# Tuning a nanobody against a bacterial HMA domain

The target is an HMA domain-containing protein from bacteria.

Target sequence: MAQVKKVTLNIQGMHCNSCASGIQMVLQSTDGVLNASANYDAKKGEVEFDEERTNIDAILKAIEQLGYKAMPQ

Starting nanobody, numbered sequentially along the chain: EVQLVESGGGLVQPGGSLTLSCAASGFTSNDFFMAWYRQAPGKKRELVAGVFYDGRAFYMDSVKGRFTISRDNAKNSVYLQMNSLRAEDTAVYYCAAADTYDSGRAEFYWGQGTLVTVSS

All structures and binding effects here are computed rather than measured, so they may be mistaken.

## 1. Y53R

What happens when Y53R puts an arginine into the binder's CDR2? The predicted stability of the complex stays about the same. Y53 has no steady contact with the target, while R53 hydrogen-bonds through its backbone to target S18. Elsewhere, binder K44 loses its salt bridge to target D31, and binder R56 stops packing against target Y68. These changes may cancel out. The starting design remains the baseline, the best design so far.

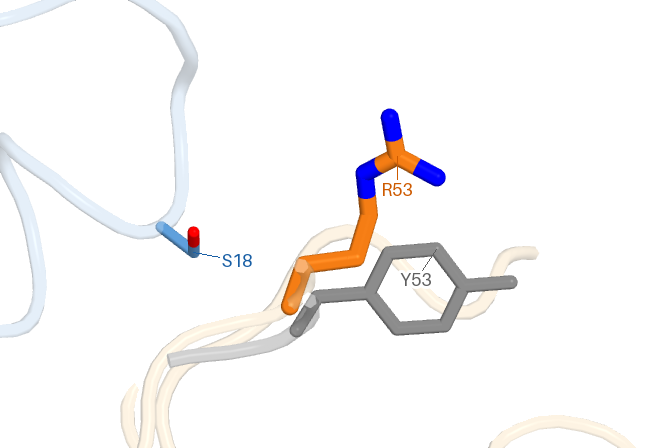
Y53R beside target S18, with the old side chain in gray, the new one in orange and the target in blue. These views use one predicted model apiece and draw its polar contacts as dashes; only those that persist from model to model count as bonds in the text.

## 2. R105Y

How does R105Y, a tyrosine in the binder's CDR3, affect the complex? It is predicted to leave stability essentially unchanged. The arginine only grazes target Q24, and the tyrosine only grazes Q24 and S37, so the position seems too peripheral for either to contribute much. The baseline keeps R105.

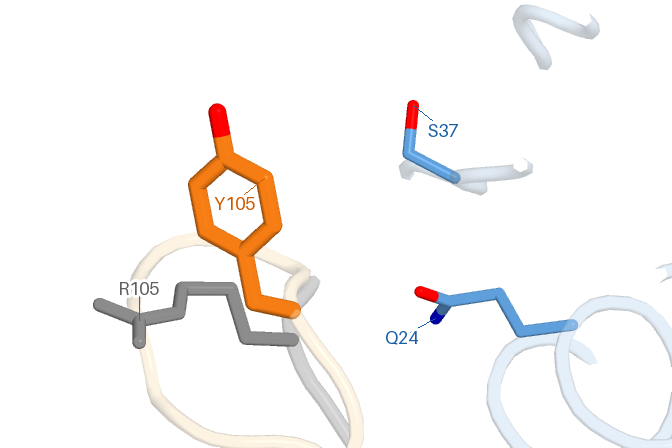
R105Y near target Q24 and S37.

## 3. F32Y, Y53R and D99A

What if the binder takes F32Y in CDR1, Y53R in CDR2 and D99A in CDR3? Together they are predicted to stabilize the complex greatly. Y32 brushes target S18 and R53 packs against target C16, where neither predecessor has a steady contact. A99, like the aspartate before it, only skims target S21. The binder's unchanged D31 also gains a hydrogen bond to the backbone of target S18.

A closer fit around C16 and S18 may explain the gain, but no single substitution can take the credit, and Y53R alone makes little difference in step 1. All three enter the baseline.

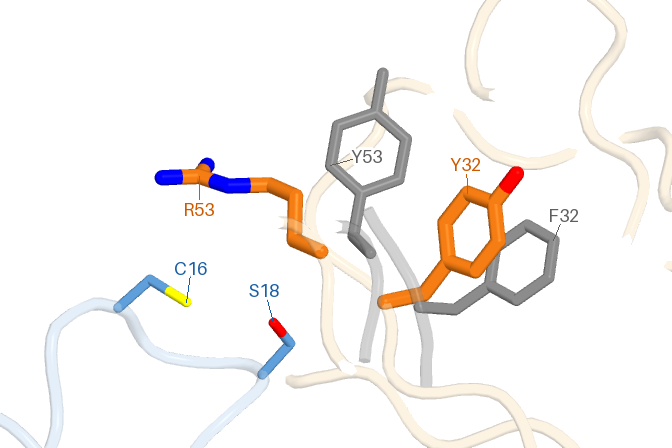
Y53R and F32Y with target C16 and S18.

## 4. Y101L

Does it matter if Y101L trades a ring in the binder's CDR3 for a leucine? Yes, it is predicted to stabilize the complex. Neither side chain touches the target steadily, so the contacts do not explain why. L101 is carried forward.

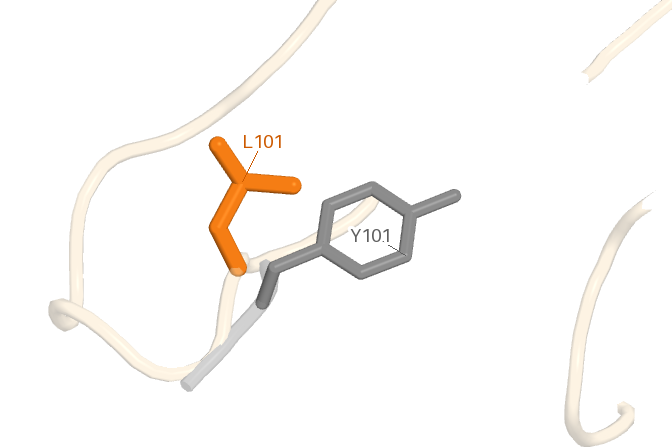
Y101L, with no target residue close enough to draw.

## 5. F108R

What does F108R do in the binder's CDR3? It is predicted to destabilize the complex. F108 lies against Q24, M25 and Q28 on a target helix. Arginine still packs against M25 and hydrogen-bonds to Q28, but gives up the packing against Q24 and Q28. Around target S21, binder T100 gains hydrogen bonds, while binder A98 loses its backbone bond and A106 its packing. A flat, nonpolar ring probably covers this surface better than a flexible, charged chain. F108 stays.

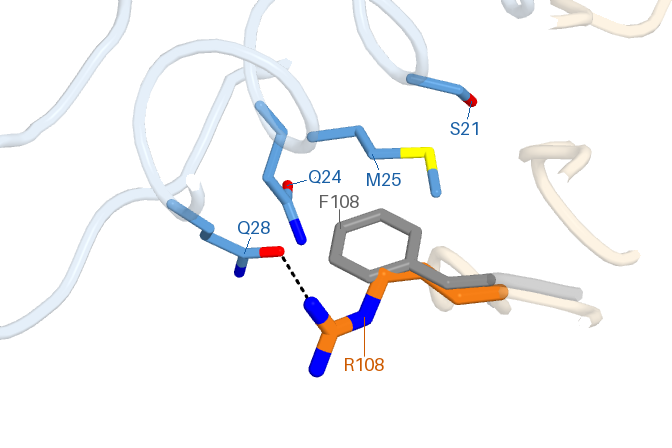
F108R with target S21, Q24, M25 and Q28.

## 6. D31S

What follows when D31S shortens an aspartate in the binder's CDR1? A large destabilization is predicted. In the baseline, this aspartate packs against target C16 and S18 and hydrogen-bonds to both the backbone and side chain of S18. The serine variant cannot be placed reliably on the target, so its contacts are unknown. Serine may lack the reach and charge to do the same job. The baseline is unchanged.

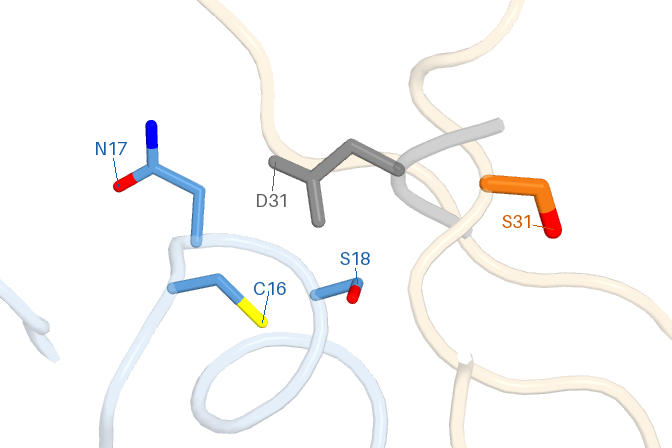
D31S laid onto the baseline's pose, with target C16, N17 and S18.

## 7. F52W

How does the complex respond to F52W, a larger ring in the binder's CDR2? The substitution is predicted to stabilize it. F52 packs against target C19, L66 and Y68. W52 keeps C19 and Y68, reaches target G22, and exchanges the packing against L66 for a hydrogen bond to its backbone. Tryptophan offers a broader surface and a ring NH that phenylalanine lacks, and both plausibly help. W52 joins the baseline.

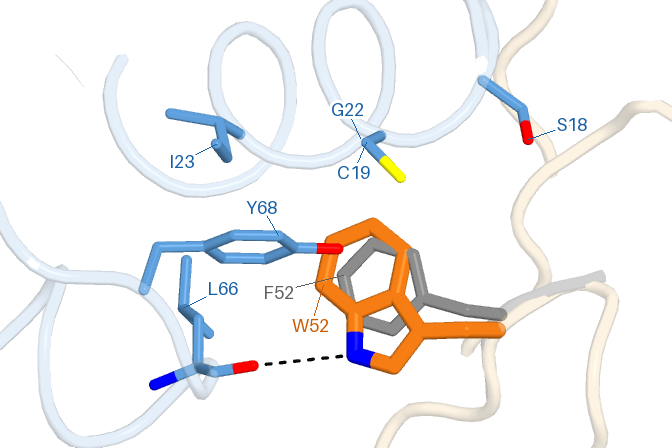
F52W among target S18, C19, G22, I23, L66 and Y68.

## 8. D31M, A98R and A106K

What comes of combining D31M in the binder's CDR1 with A98R and A106K in CDR3? The set is predicted to destabilize the complex severely. In the baseline, binder D31 bonds to target S18, A98 fits against target S21 and M25, and A106 rests on S21. The variant has no dependable modelled position. Losing the aspartate's bonds or crowding the helix with long, positive side chains could be responsible, but this step cannot separate the causes. None of the three is kept.

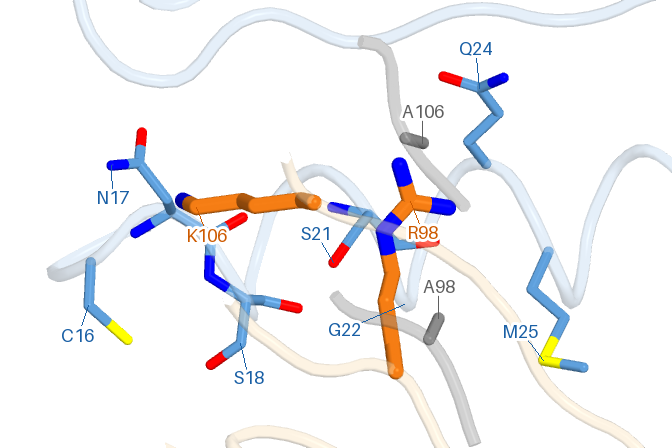
A98R and A106K laid onto the baseline's pose, with target residues including S21, Q24 and M25.

## 9. D31Q

And if D31Q gives the binder's CDR1 a polar amide? This is predicted to destabilize the complex strongly. Glutamine only brushes target S18, without the aspartate's hydrogen bonds or its packing against target C16.

Binder R53 also loses contact with C16, binder A98 loses its bond to target S21, and the bond to the backbone of target L66 passes from binder W52 to R56. The longer, neutral side chain appears to unsettle the wider interface. The baseline retains its aspartate.

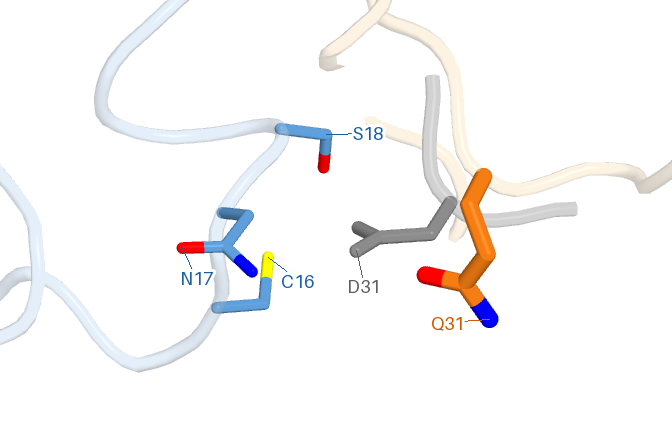
D31Q beside target C16, N17 and S18.

## 10. F58W

What is the effect of F58W, another enlarged ring in the binder's CDR2? The complex is predicted to be much less stable. Either ring packs against target L66, so the added bulk finds no new partner. Meanwhile, binder W52 loses its hydrogen bond to the L66 backbone and packs against that residue instead. The bigger ring may nudge W52 out of its bonding geometry. F58 remains.

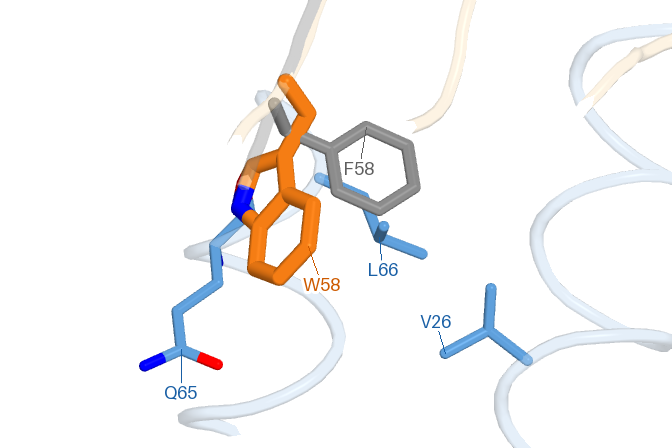
F58W with target V26, Q65 and L66.

## 11. R53F

How does the binder fare when R53F makes this CDR2 position aromatic again? The prediction is a large destabilization of the complex. Phenylalanine packs against target C16, as arginine does, but binder W52 loses its bond to the backbone of target L66. Touching C16 is apparently not enough. Arginine's charge or flexibility may matter, although the contacts do not show how. The baseline keeps the arginine.

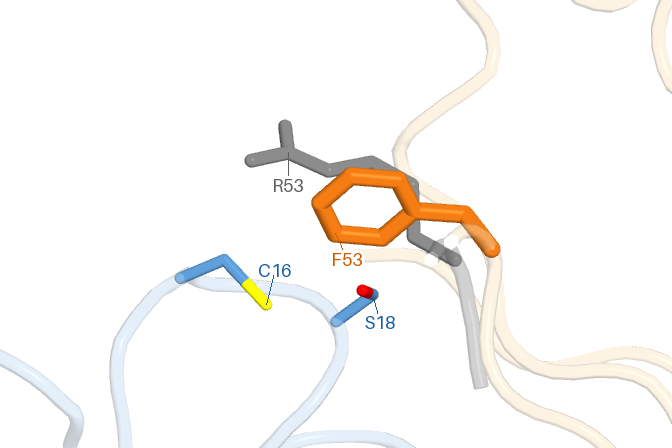
R53F next to target C16 and S18.

## 12. D31Y

What about D31Y, which places a hydroxyl-bearing ring in the binder's CDR1? It is predicted to destabilize the complex greatly. No trustworthy arrangement of the two proteins emerges, so there are no new contacts to inspect. A bulky, neutral tyrosine probably cannot reproduce the aspartate's compact fit against target C16 and S18. The substitution is dropped.

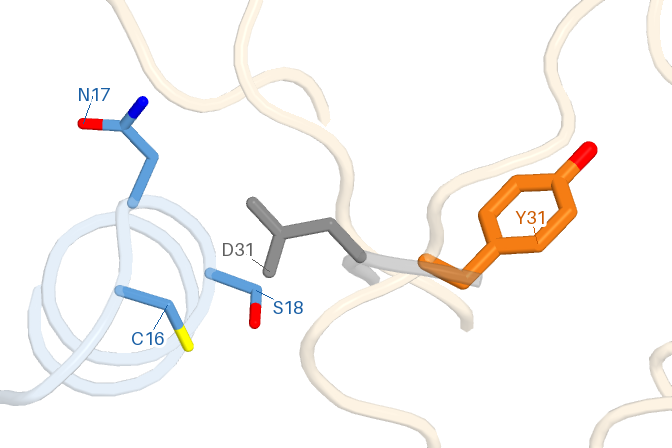
D31Y laid onto the baseline's pose, with target C16, N17 and S18.

## 13. W52F, F58R and A106I

Where do W52F and F58R in the binder's CDR2, together with A106I in CDR3, leave the complex? They are predicted to destabilize it strongly. F52 packs against target C19, L66 and Y68, but lacks tryptophan's G22 contact and its bond to the L66 backbone. R58 still rests on L66, and I106 extends from target S21 to A20 and Q24.

Binder D31 gains packing against target N17, binder T100 shifts its hydrogen bonding from N17 to S21, and binder A98 loses its bond to S21. Reversing step 7 probably costs something, but the other substitutions' shares are unknown. The baseline stands.

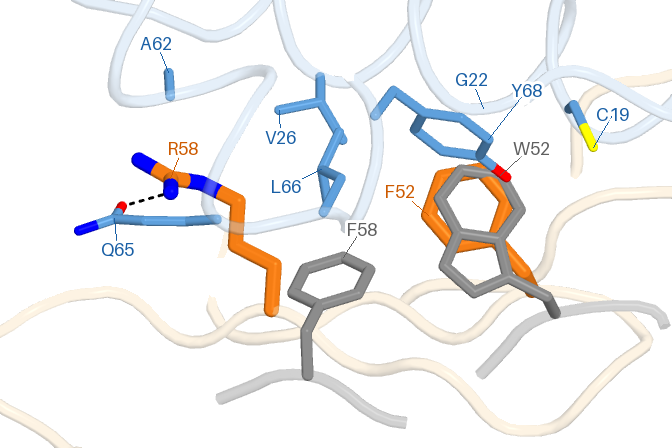
W52F and F58R with target residues including C19, G22, L66 and Y68.

## 14. F108V

What happens when F108V keeps this binder CDR3 position nonpolar but makes it smaller? A large loss of stability is predicted. Valine reaches target M25 but not Q24 or Q28. Binder T100 replaces A98 in bonding to target S21. Binder W52 loses target G22 and its bond to the L66 backbone, instead packing against L66 and bonding to target Y68. Together with step 5, this suggests that the breadth of the ring matters. F108 is retained.

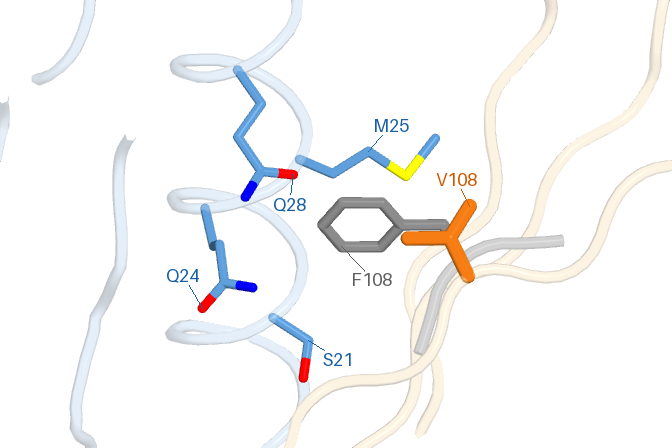
F108V with target S21, Q24, M25 and Q28.

## 15. D31N

What if D31N preserves the shape of the binder's CDR1 aspartate but removes its charge? The substitution is predicted to destabilize the complex greatly. Asparagine still hydrogen-bonds to target S18, but loses the bond to its backbone and the packing against C16 and S18. Binder R56 gains a bond to the backbone of target L66, evidently without compensating.

Target S18 lies near the start of a helix, where exposed backbone NH groups often favor a negative partner. That could explain why every neutral replacement tried here fares poorly. The aspartate stays.

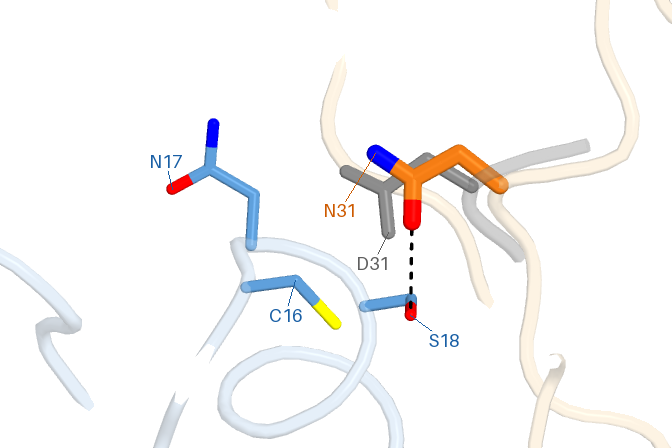
D31N beside target C16, N17 and S18.

## 16. R53G

What results when R53G removes this side chain from the binder's CDR2? The complex is predicted to be strongly destabilized. The packing against target C16 disappears, as do the bonds from binder W52 to target L66 and from binder A98 to target S21. Glycine may also loosen the loop. Taken with step 11, this suggests that arginine helps hold CDR2 in position. The baseline does not change.

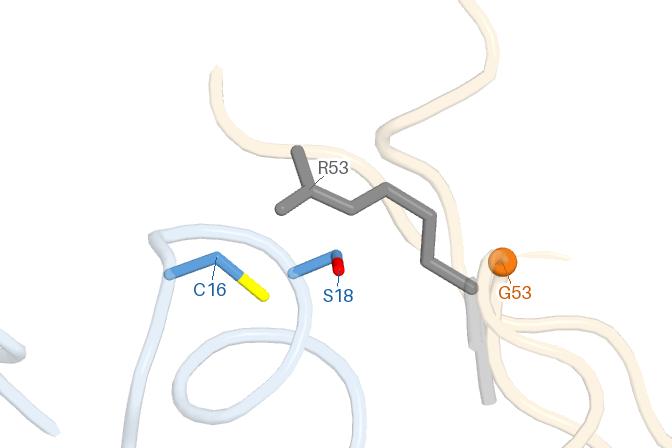
R53G near target C16 and S18.

## The resulting design

The best design overall carries F32Y, F52W, Y53R, D99A and Y101L, and is predicted to form a much more stable complex than the starting nanobody.

Final sequence: EVQLVESGGGLVQPGGSLTLSCAASGFTSNDYFMAWYRQAPGKKRELVAGVWRDGRAFYMDSVKGRFTISRDNAKNSVYLQMNSLRAEDTAVYYCAAAATLDSGRAEFYWGQGTLVTVSS

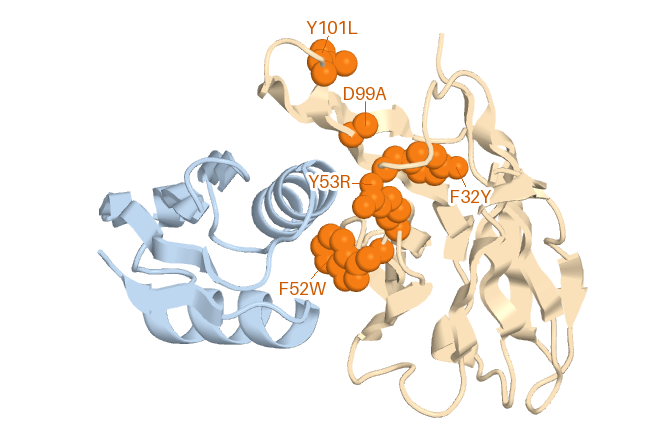
The whole final complex, with the target in pale blue, the binder in pale orange and side chains that differ from the start as orange spheres.

## What this target wants from a binder

Around target C16 and S18, the predictions favor a short, negative aspartate at binder position 31 and, in the final background, arginine at 53. Near target C19, L66 and Y68, they favor tryptophan at binder position 52, supplying both packing and a hydrogen bond, with phenylalanine at 58. Across target Q24, M25 and Q28, they favor phenylalanine's broad ring at binder position 108.

Binder F33, L47, A96, A98 and W110 complete the modelled nonpolar cover over target M25 and V26, although none is tested alone.

The predictions argue against neutral replacements at binder position 31, phenylalanine or glycine at 53, tryptophan at 58, and arginine or valine at 108. They also favor preserving the bond from binder W52 to the backbone of target L66, since its loss repeatedly accompanies lower predicted stability.